Student: The target is a GNAT family acetyltransferase from Flavobacteriaceae, with this sequence: MKFLERNTLSQIEKEQIIGLWNREYPQNLRYEKPEQFEAYLNGLKDQYHILIVDDNENIIGWYFDFIREEERWFAAIIDSEFQGKGLGTNLLNLARKQRKELNGWVIPSADYVKCNGSPYRSPLEFYKKNGFEIYNDVKLETDKIRAIKIKWSSE

The starting design is a 90-residue minibinder: MRRRLTPEERKERLRELAREALEELRELAREEYGSDDPREAFEEHEDAFAYVLAKWAIAYEEKRYRLPTPFPVYSYSEVLEALKEVLAEQ

The two are predicted to dock like this:
């Protein structure tokens, strides 16, 4: 397992990340075309990425963060076949060395399914164990998902 | 305070965004594809036009929801439908 840092992603890296995203997130959040993903990425200010790659150079984890309205925001995905091995904690520890805060959205429920039909498992307890504060009253509610705010601070 | 848009309101919003993006779409057709006809350019280069409208849609939704995450806003088919309709109005 290798942890690779990036300020920009190559085309091959984007393709693999779209695959990882589409396998692990709720089906209704999937990216259908690279252009949708690129439109989002190209709008991110001061973006930073960490990739987890296996021995075959397949991307099995992705963390990124960026600036939005003077706040540092992030998201992370780890392939479910590689979860439970401390990779998520190691990923956050590496990312947090350079950051004073991280803001994010977490889906707190099990009401969604992945593209393969299995339930999407909320990472809420993982973030609680990693020192994130949970803001149940700060909600993102779209026609596709409902999520709540989380935040970590170095203080 | 922000309510969800109905499916019809979402489609109309996307068409409005496509109309706001028209100058950028015309410039894309001329500068990248040598065409004074953005409808013809769109039919040959759908993915490039979809990128532009997706960018406008993300910016709008970011302002509306203060949404700083990589959640898709509209499906690819919704983007193409809006582009087709708006470019046909020209």
């Amino acid at each position: 397992m290798k942890f690779l840092e990036r300020n920009t992603l190559s085309q091959i890296e984007k393709e693999q990340i779209i695959g990882l995203w589409n396998r692990e997130y709720p089906q209704n959040l999937r990216y259908e075309k690279p252009e949708q993903f690129e439109a989002y990425l190209n709008g991110l200010k001061d973006q930073y990425h960490i990739l987890i790659v296996d021995d075959n150079e397949n991307i099995i984890g992705w963390y990124f963060d960026f600036i939005r309205e003077e706040e540092r925001w992030f998201a992370a995905i780890i392939d479910s076949e590689f979860q439970g091995k401390g990779l998520g904690t190691n990923l956050l520890n590496l990312a947090r060395k350079q950051r004073k805060e991280l803001n994010g959205w977490v889906i707190p429920s099990a009401d969604y399914v992945k593209c393969n039909g299995s339930p999407y498992r909320s990472p809420l307890e993982f973030y609680k164990k990693n020192g994130f504060e949970i803001y149940n009253d700060v909600k993102l509610e779209t026609d596709k998902i409902r999520a709540i705010k989380i935040k970590w601070s170095s203080e | 305070m922000r309510r969800r848009l109905t499916p019809e309101e979402r489609k109309e919003r996307l068409r409005e965004l496509a109309r706001e993006a028209l100058e950028e779409l015309r410039e894309l057709a001329r500068e990248e594809y040598g065409s004074d006809d953005p409808r013809e350019a769109f039919e040959e280069h759908e993915d490039a036009f979809a990128y532009v409208l997706a960018k406008w849609a993300i910016a709008y939704e970011e302002k509306r929801y203060r949404l700083p995450t990589p959640f898709p806003v509209y499906s690819y088919s919704e983007v193409l439908e809006a582009l087709k309709e708006v470019l046909a109005e020209q």

How does it sit on the target?

Tutor: The structures and the changes in binding all come from computation, and none is measured. The binder's third helix lays Tyr51 and Ile58 along the target helix that runs through Glu35, Ala39 and Tyr40. In the following binder loop, Pro68, Pro70, Phe71 and Pro72 meet a largely aromatic surface that includes the target's Trp21, Tyr31 and Trp105. Binder Arg10 and Asp47 form salt bridges with target Asp143 and Lys33, respectively.

Student: Binder Tyr51 lies against the target's Glu35, Glu38 and Ala39 and hydrogen-bonds to its Asn42. What does the replacement Tyr51Gln do?

Tutor: Predicted affinity decreases. Glutamine keeps only the Glu35 contact, and the backbone of binder Tyr74 loses its hydrogen bond to target Gln36. The smaller side chain probably covers too little of the target helix. The starting sequence remains the working design.

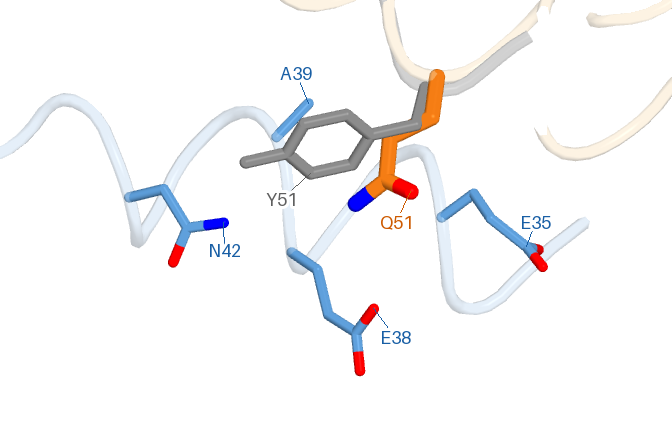
Tyr51Gln, with the old side chain in gray, the new one in orange, and target Glu35, Glu38, Ala39 and Asn42 in blue. These views use one predicted model apiece and draw its polar contacts as dashes; the text counts only contacts that most of the models share.

Student: In the binder loop, Arg66 forms a salt bridge with target Glu69. What about Arg66Gly?

Tutor: Predicted affinity is about the same, so arginine stays. The glycine backbone hydrogen-bonds to target Arg68, while both the Glu69 bridge and the one from binder Asp47 to target Lys33 disappear. Those charge pairs may add little, or the new bond may offset them.

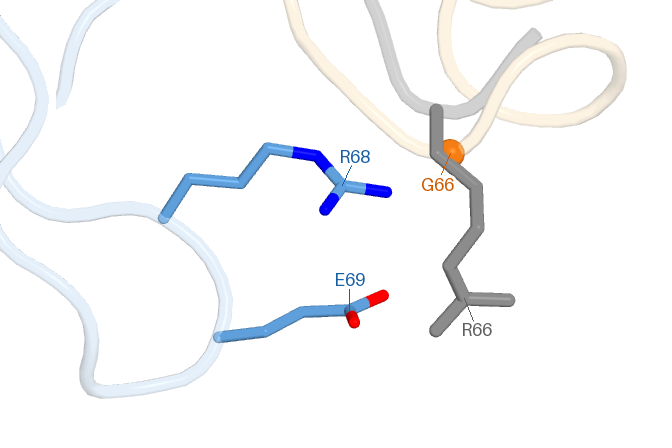
Arg66Gly beside target Arg68 and Glu69.

Student: Further along that loop, Pro70 nestles against the target's Trp21, Tyr40 and Phe64, with a backbone hydrogen bond to its Tyr31. How does Pro70Arg fare?

Tutor: It gives a predicted loss and is set aside. Arginine keeps most of those contacts, reaches target Ala75 and bonds to the backbone of target Trp105, but leaves Phe64. A rigid, nonpolar proline probably suits these aromatic surroundings better than a flexible, charged chain.

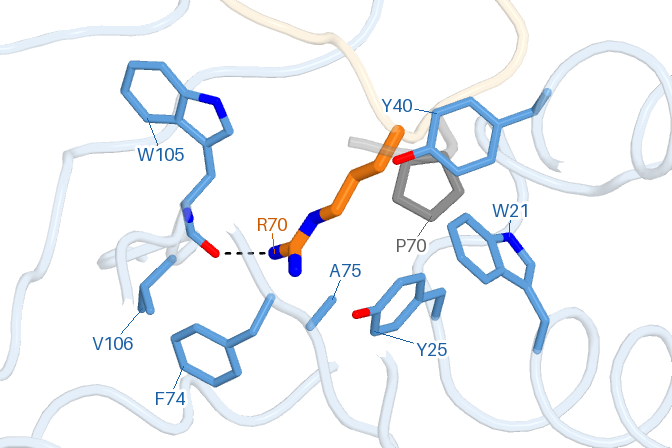
Pro70Arg among target residues including Trp21, Tyr40, Ala75 and Trp105.

Student: Its neighbor Thr69 only grazes target Tyr40, Phe66 and Trp105. What happens with Thr69Val?

Tutor: The prediction hardly moves, and threonine is retained. Valine just brushes Tyr40, and binder Pro70 loses its backbone bond to target Tyr31. With so little contact, exchanging a hydroxyl for a methyl seems to matter little.

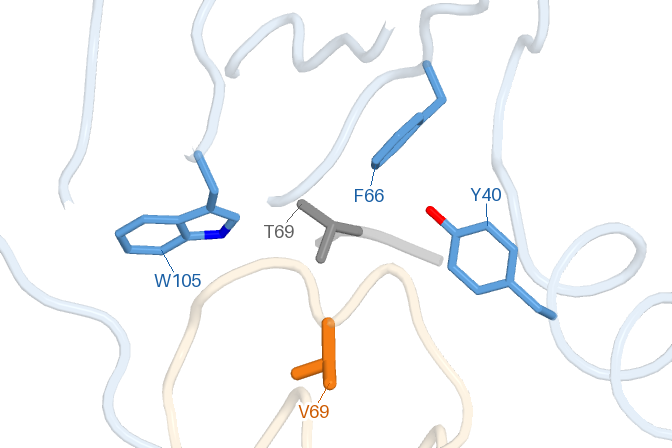
Thr69Val near target Tyr40, Phe66 and Trp105.

Student: On the binder's third helix, Ala54 scarcely reaches target Ala39. And Ala54Phe?

Tutor: Predicted affinity increases greatly, and this variant becomes the working design. The ring rests against target Gln36, and binder Glu62 gains a backbone hydrogen bond to target Arg68. Phenylalanine likely fills space that alanine leaves empty between the helices.

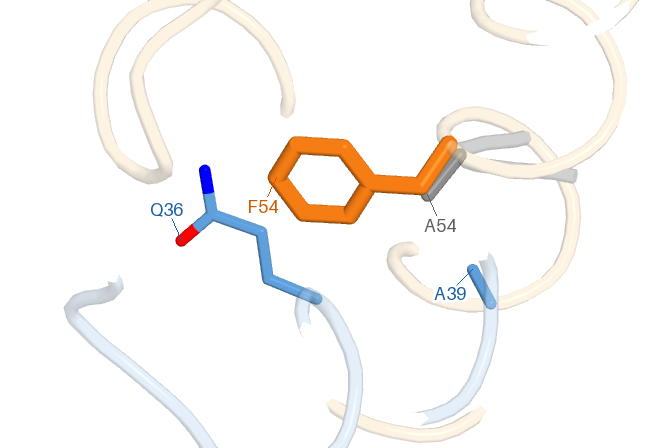
Ala54Phe with target Gln36 and Ala39.

Student: Leu67, in the binder loop, leans on target Trp73 and Trp105. What comes of Leu67Thr?

Tutor: A predicted gain, so Thr67 joins Phe54 in the working design. Threonine gives up Trp73 but stays against Trp105 and hydrogen-bonds to it. Binder Val73 now meets target Thr142, and binder Glu62 trades its backbone bond to target Arg68 for packing. The bond to tryptophan may help position the loop.

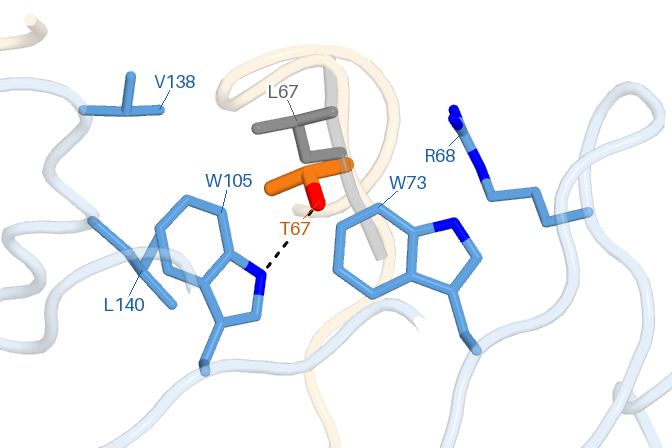
Leu67Thr with target residues including Trp73 and Trp105.

Student: Binder Tyr51 still spans target Glu35, Glu38 and Ala39 and bonds to Asn42. How does Tyr51Glu compare?

Tutor: Predicted affinity decreases, and tyrosine stays. Glutamate preserves the Asn42 bond and touches Glu35 and Ala39, but brings a negative charge close to Glu38. Repulsion from this acidic patch is a likely cause. Binder Val73 also loses contact with target Thr142.

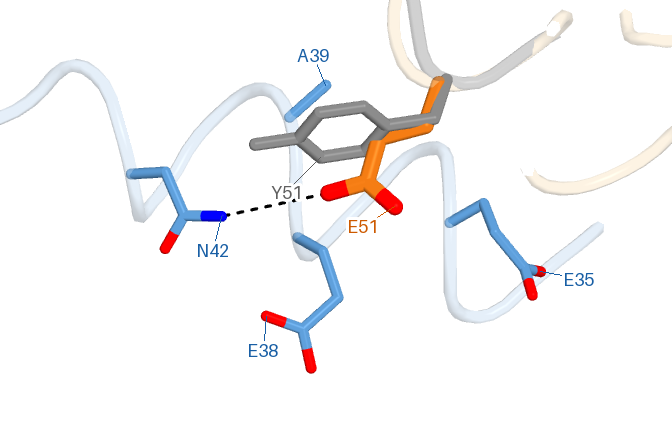
Tyr51Glu facing target Glu35, Glu38, Ala39 and Asn42.

Student: And Tyr51His, where tyrosine has those same partners?

Tutor: This variant shows a predicted loss too and is dropped. Histidine lies against target Glu35, Glu38 and Ala39, but hydrogen-bonds to the Glu35 backbone instead of Asn42. That bond apparently does not make up for the larger ring and its reach.

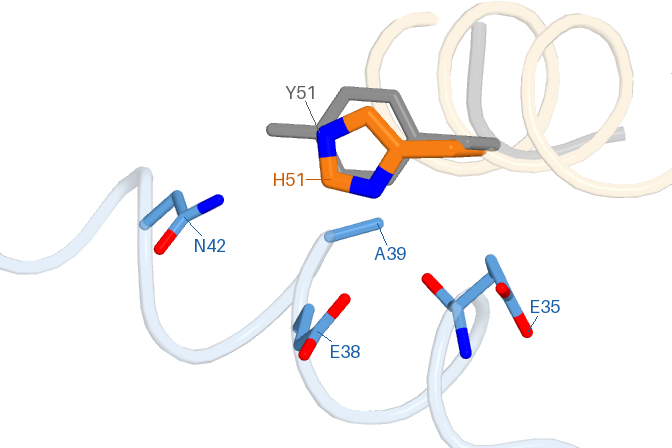
Tyr51His alongside target Glu35, Glu38, Ala39 and Asn42.

Student: Arg4, in the binder's opening loop, touches target Thr142 and Asp143, bonds to the Thr142 backbone, and sits near the like charge of target Arg146. What does Arg4Ile do?

Tutor: It leaves predicted affinity essentially unchanged and is not adopted. Isoleucine touches the same two residues without the hydrogen bond, and binder Val73 slips off Thr142. Losing a bond and relieving a repulsion may roughly cancel.

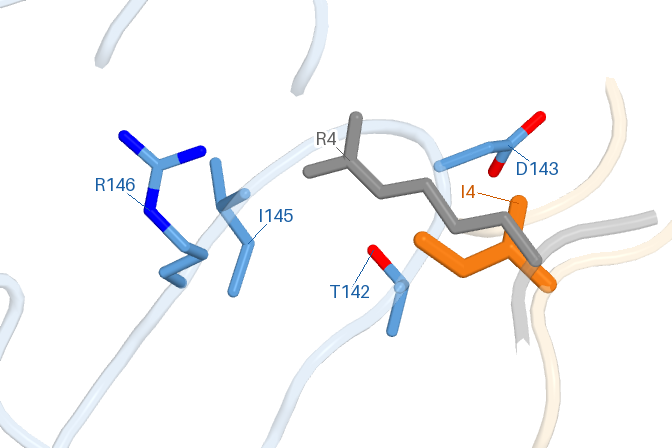
Arg4Ile near target Thr142, Asp143, Ile145 and Arg146.

Student: In the working design, the binder's loop residue Val73 rests on target Thr142. What about Val73Phe?

Tutor: Predicted affinity increases, and Phe73 is carried forward. Its partner is still Thr142, but binder Thr69 now contacts target Leu140 and binder Pro70 regains target Phe64. Binder Glu62 switches back to a backbone bond with target Arg68. The larger residue may seat the whole loop more snugly.

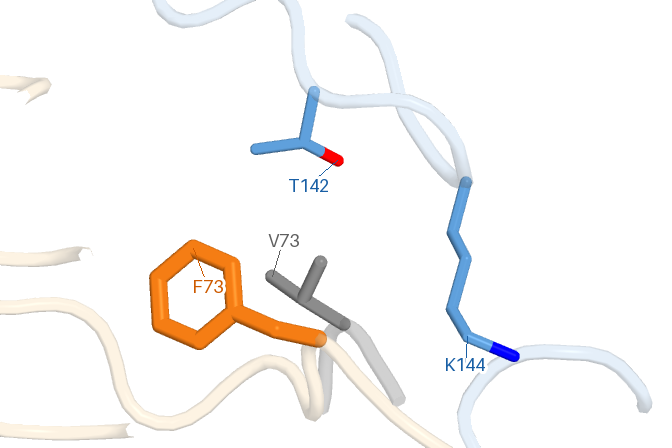
Val73Phe beside target Thr142 and Lys144.

Student: In the same loop, Phe71 is surrounded by target Trp21, Tyr25, Leu29, Ile107 and Ile145. How does Phe71Leu fare?

Tutor: The predicted loss is large, so phenylalanine stays. Leucine touches all of them except Ile107. That alone hardly explains the size of the drop, but a broad, flat ring probably fills this pocket and meets its aromatic walls better.

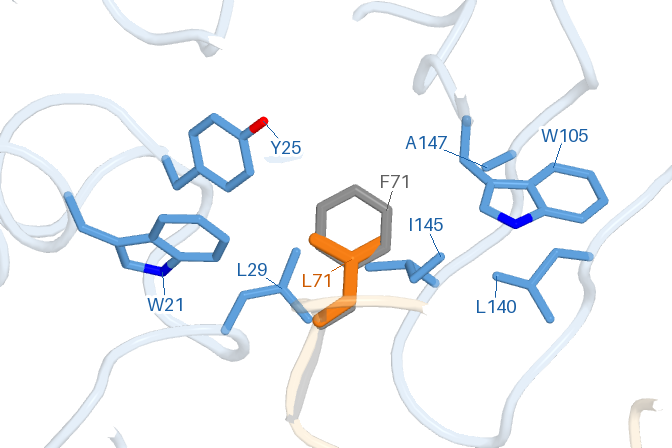
Phe71Leu among target residues including Trp21, Tyr25, Leu29 and Ile145.

Student: With binder Phe73 lying against target Thr142, what is the effect of Phe73Tyr?

Tutor: Predicted affinity decreases, and the working design keeps Phe73. Tyrosine only skims target Thr142 and Lys144. Binder Pro68 loses its backbone bond to target Trp105, and Pro70 leaves target Phe64, although new contacts appear, such as binder Pro72 with target Arg30. Accommodating the hydroxyl seems to shift the loop unfavorably.

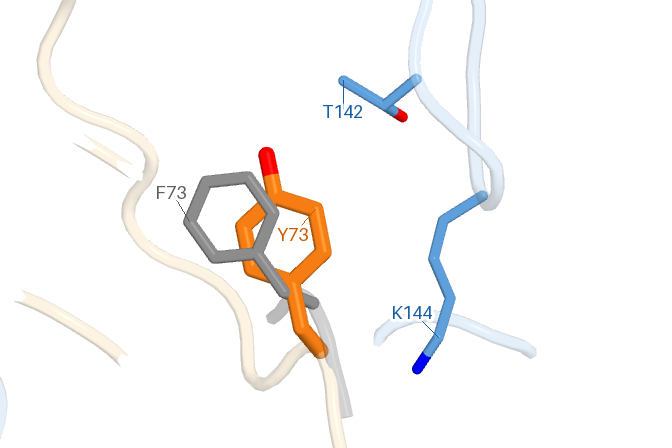
Phe73Tyr with target Thr142 and Lys144.

Student: Binder Arg4 now touches target Asp143 and bonds to its backbone, still near target Arg146. What does Arg4Ile do in this setting?

Tutor: Again there is no appreciable predicted change, and arginine remains. Isoleucine contacts target Thr142 and Asp143, which suggests that this position can do without a charge.

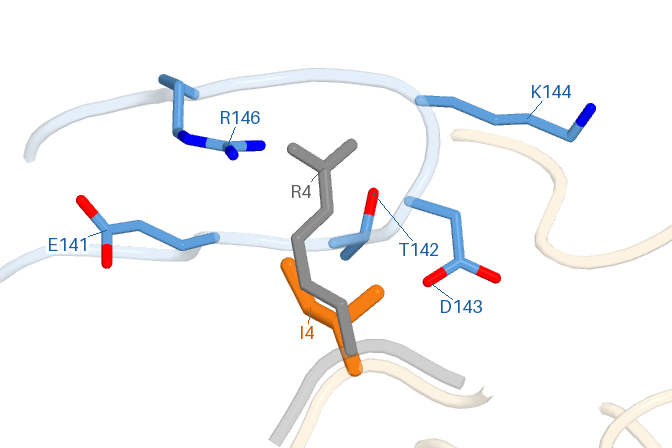
Arg4Ile by target Glu141, Thr142, Asp143, Lys144 and Arg146.

Student: Ile58, on the binder's third helix, sits against target Ala39 and Tyr40. What about Ile58Tyr?

Tutor: That brings a predicted loss, so isoleucine stays. Tyrosine has the same partners, but binder Phe71 loses target Ile107. Binder Tyr74 also loses its backbone bond to target Gln36, while binder Tyr76 gains contact there. The added bulk may displace the neighboring loop.

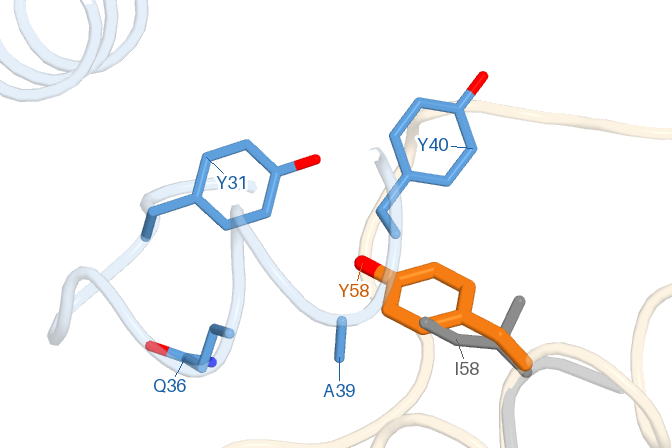
Ile58Tyr with target Tyr31, Gln36, Ala39 and Tyr40.

Student: Binder Tyr51 keeps its contacts with target Glu35, Glu38 and Ala39 and its bond to Asn42. How does Tyr51Lys compare?

Tutor: Predicted affinity holds about level, and the working design is unchanged. Lysine covers the same stretch and forms a salt bridge with Glu38, which plausibly compensates for the missing Asn42 bond.

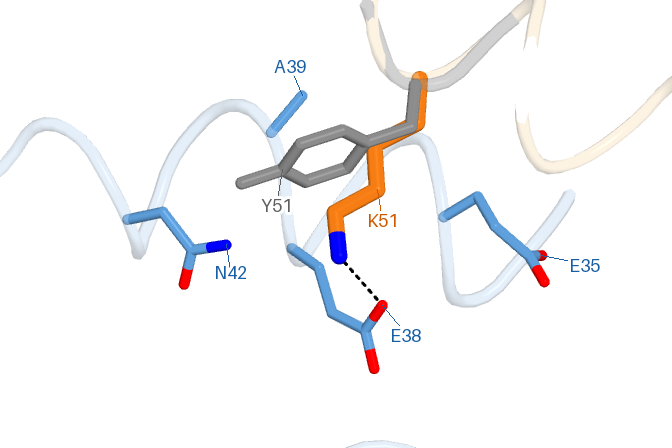
Tyr51Lys opposite target Glu35, Glu38, Ala39 and Asn42.

Student: Which design comes out best overall?

Tutor: The one combining Ala54Phe, Leu67Thr and Val73Phe, with a large predicted gain over the start and a confidently modelled interface. Its sequence is: MRRRLTPEERKERLRELAREALEELRELAREEYGSDDPREAFEEHEDAFAYVLFKWAIAYEEKRYRTPTPFPFYSYSEVLEALKEVLAEQ

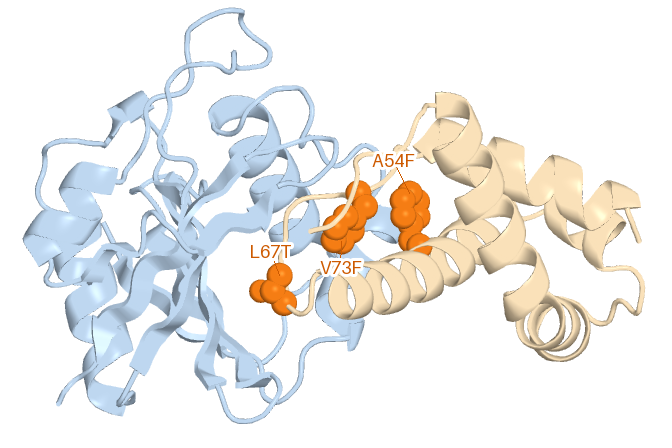
The final complex, with the target in pale blue, the binder in pale orange, and the side chains from Ala54Phe, Leu67Thr and Val73Phe as orange spheres.

Student: So what does this target want from a binder?

Tutor: The predictions favor a closely fitted, mostly nonpolar loop. That means binder Phe71 in the pocket around target Trp21, Pro70 against the adjoining aromatics, Phe73 on target Thr142, and a small hydrogen-bonding Thr67 at target Trp105. On the binder helix, they favor a large ring at 54 against target Gln36 and a compact nonpolar residue at 58. Position 51 does best with a long side chain that covers the acidic target helix and adds a polar link to a side chain there, as tyrosine or lysine does. Binder positions 4, 66 and 69 tolerate the replacements tried. The predictions argue against a negative or shorter polar residue at 51, arginine at 70, leucine at 71, and tyrosine at 58 or 73.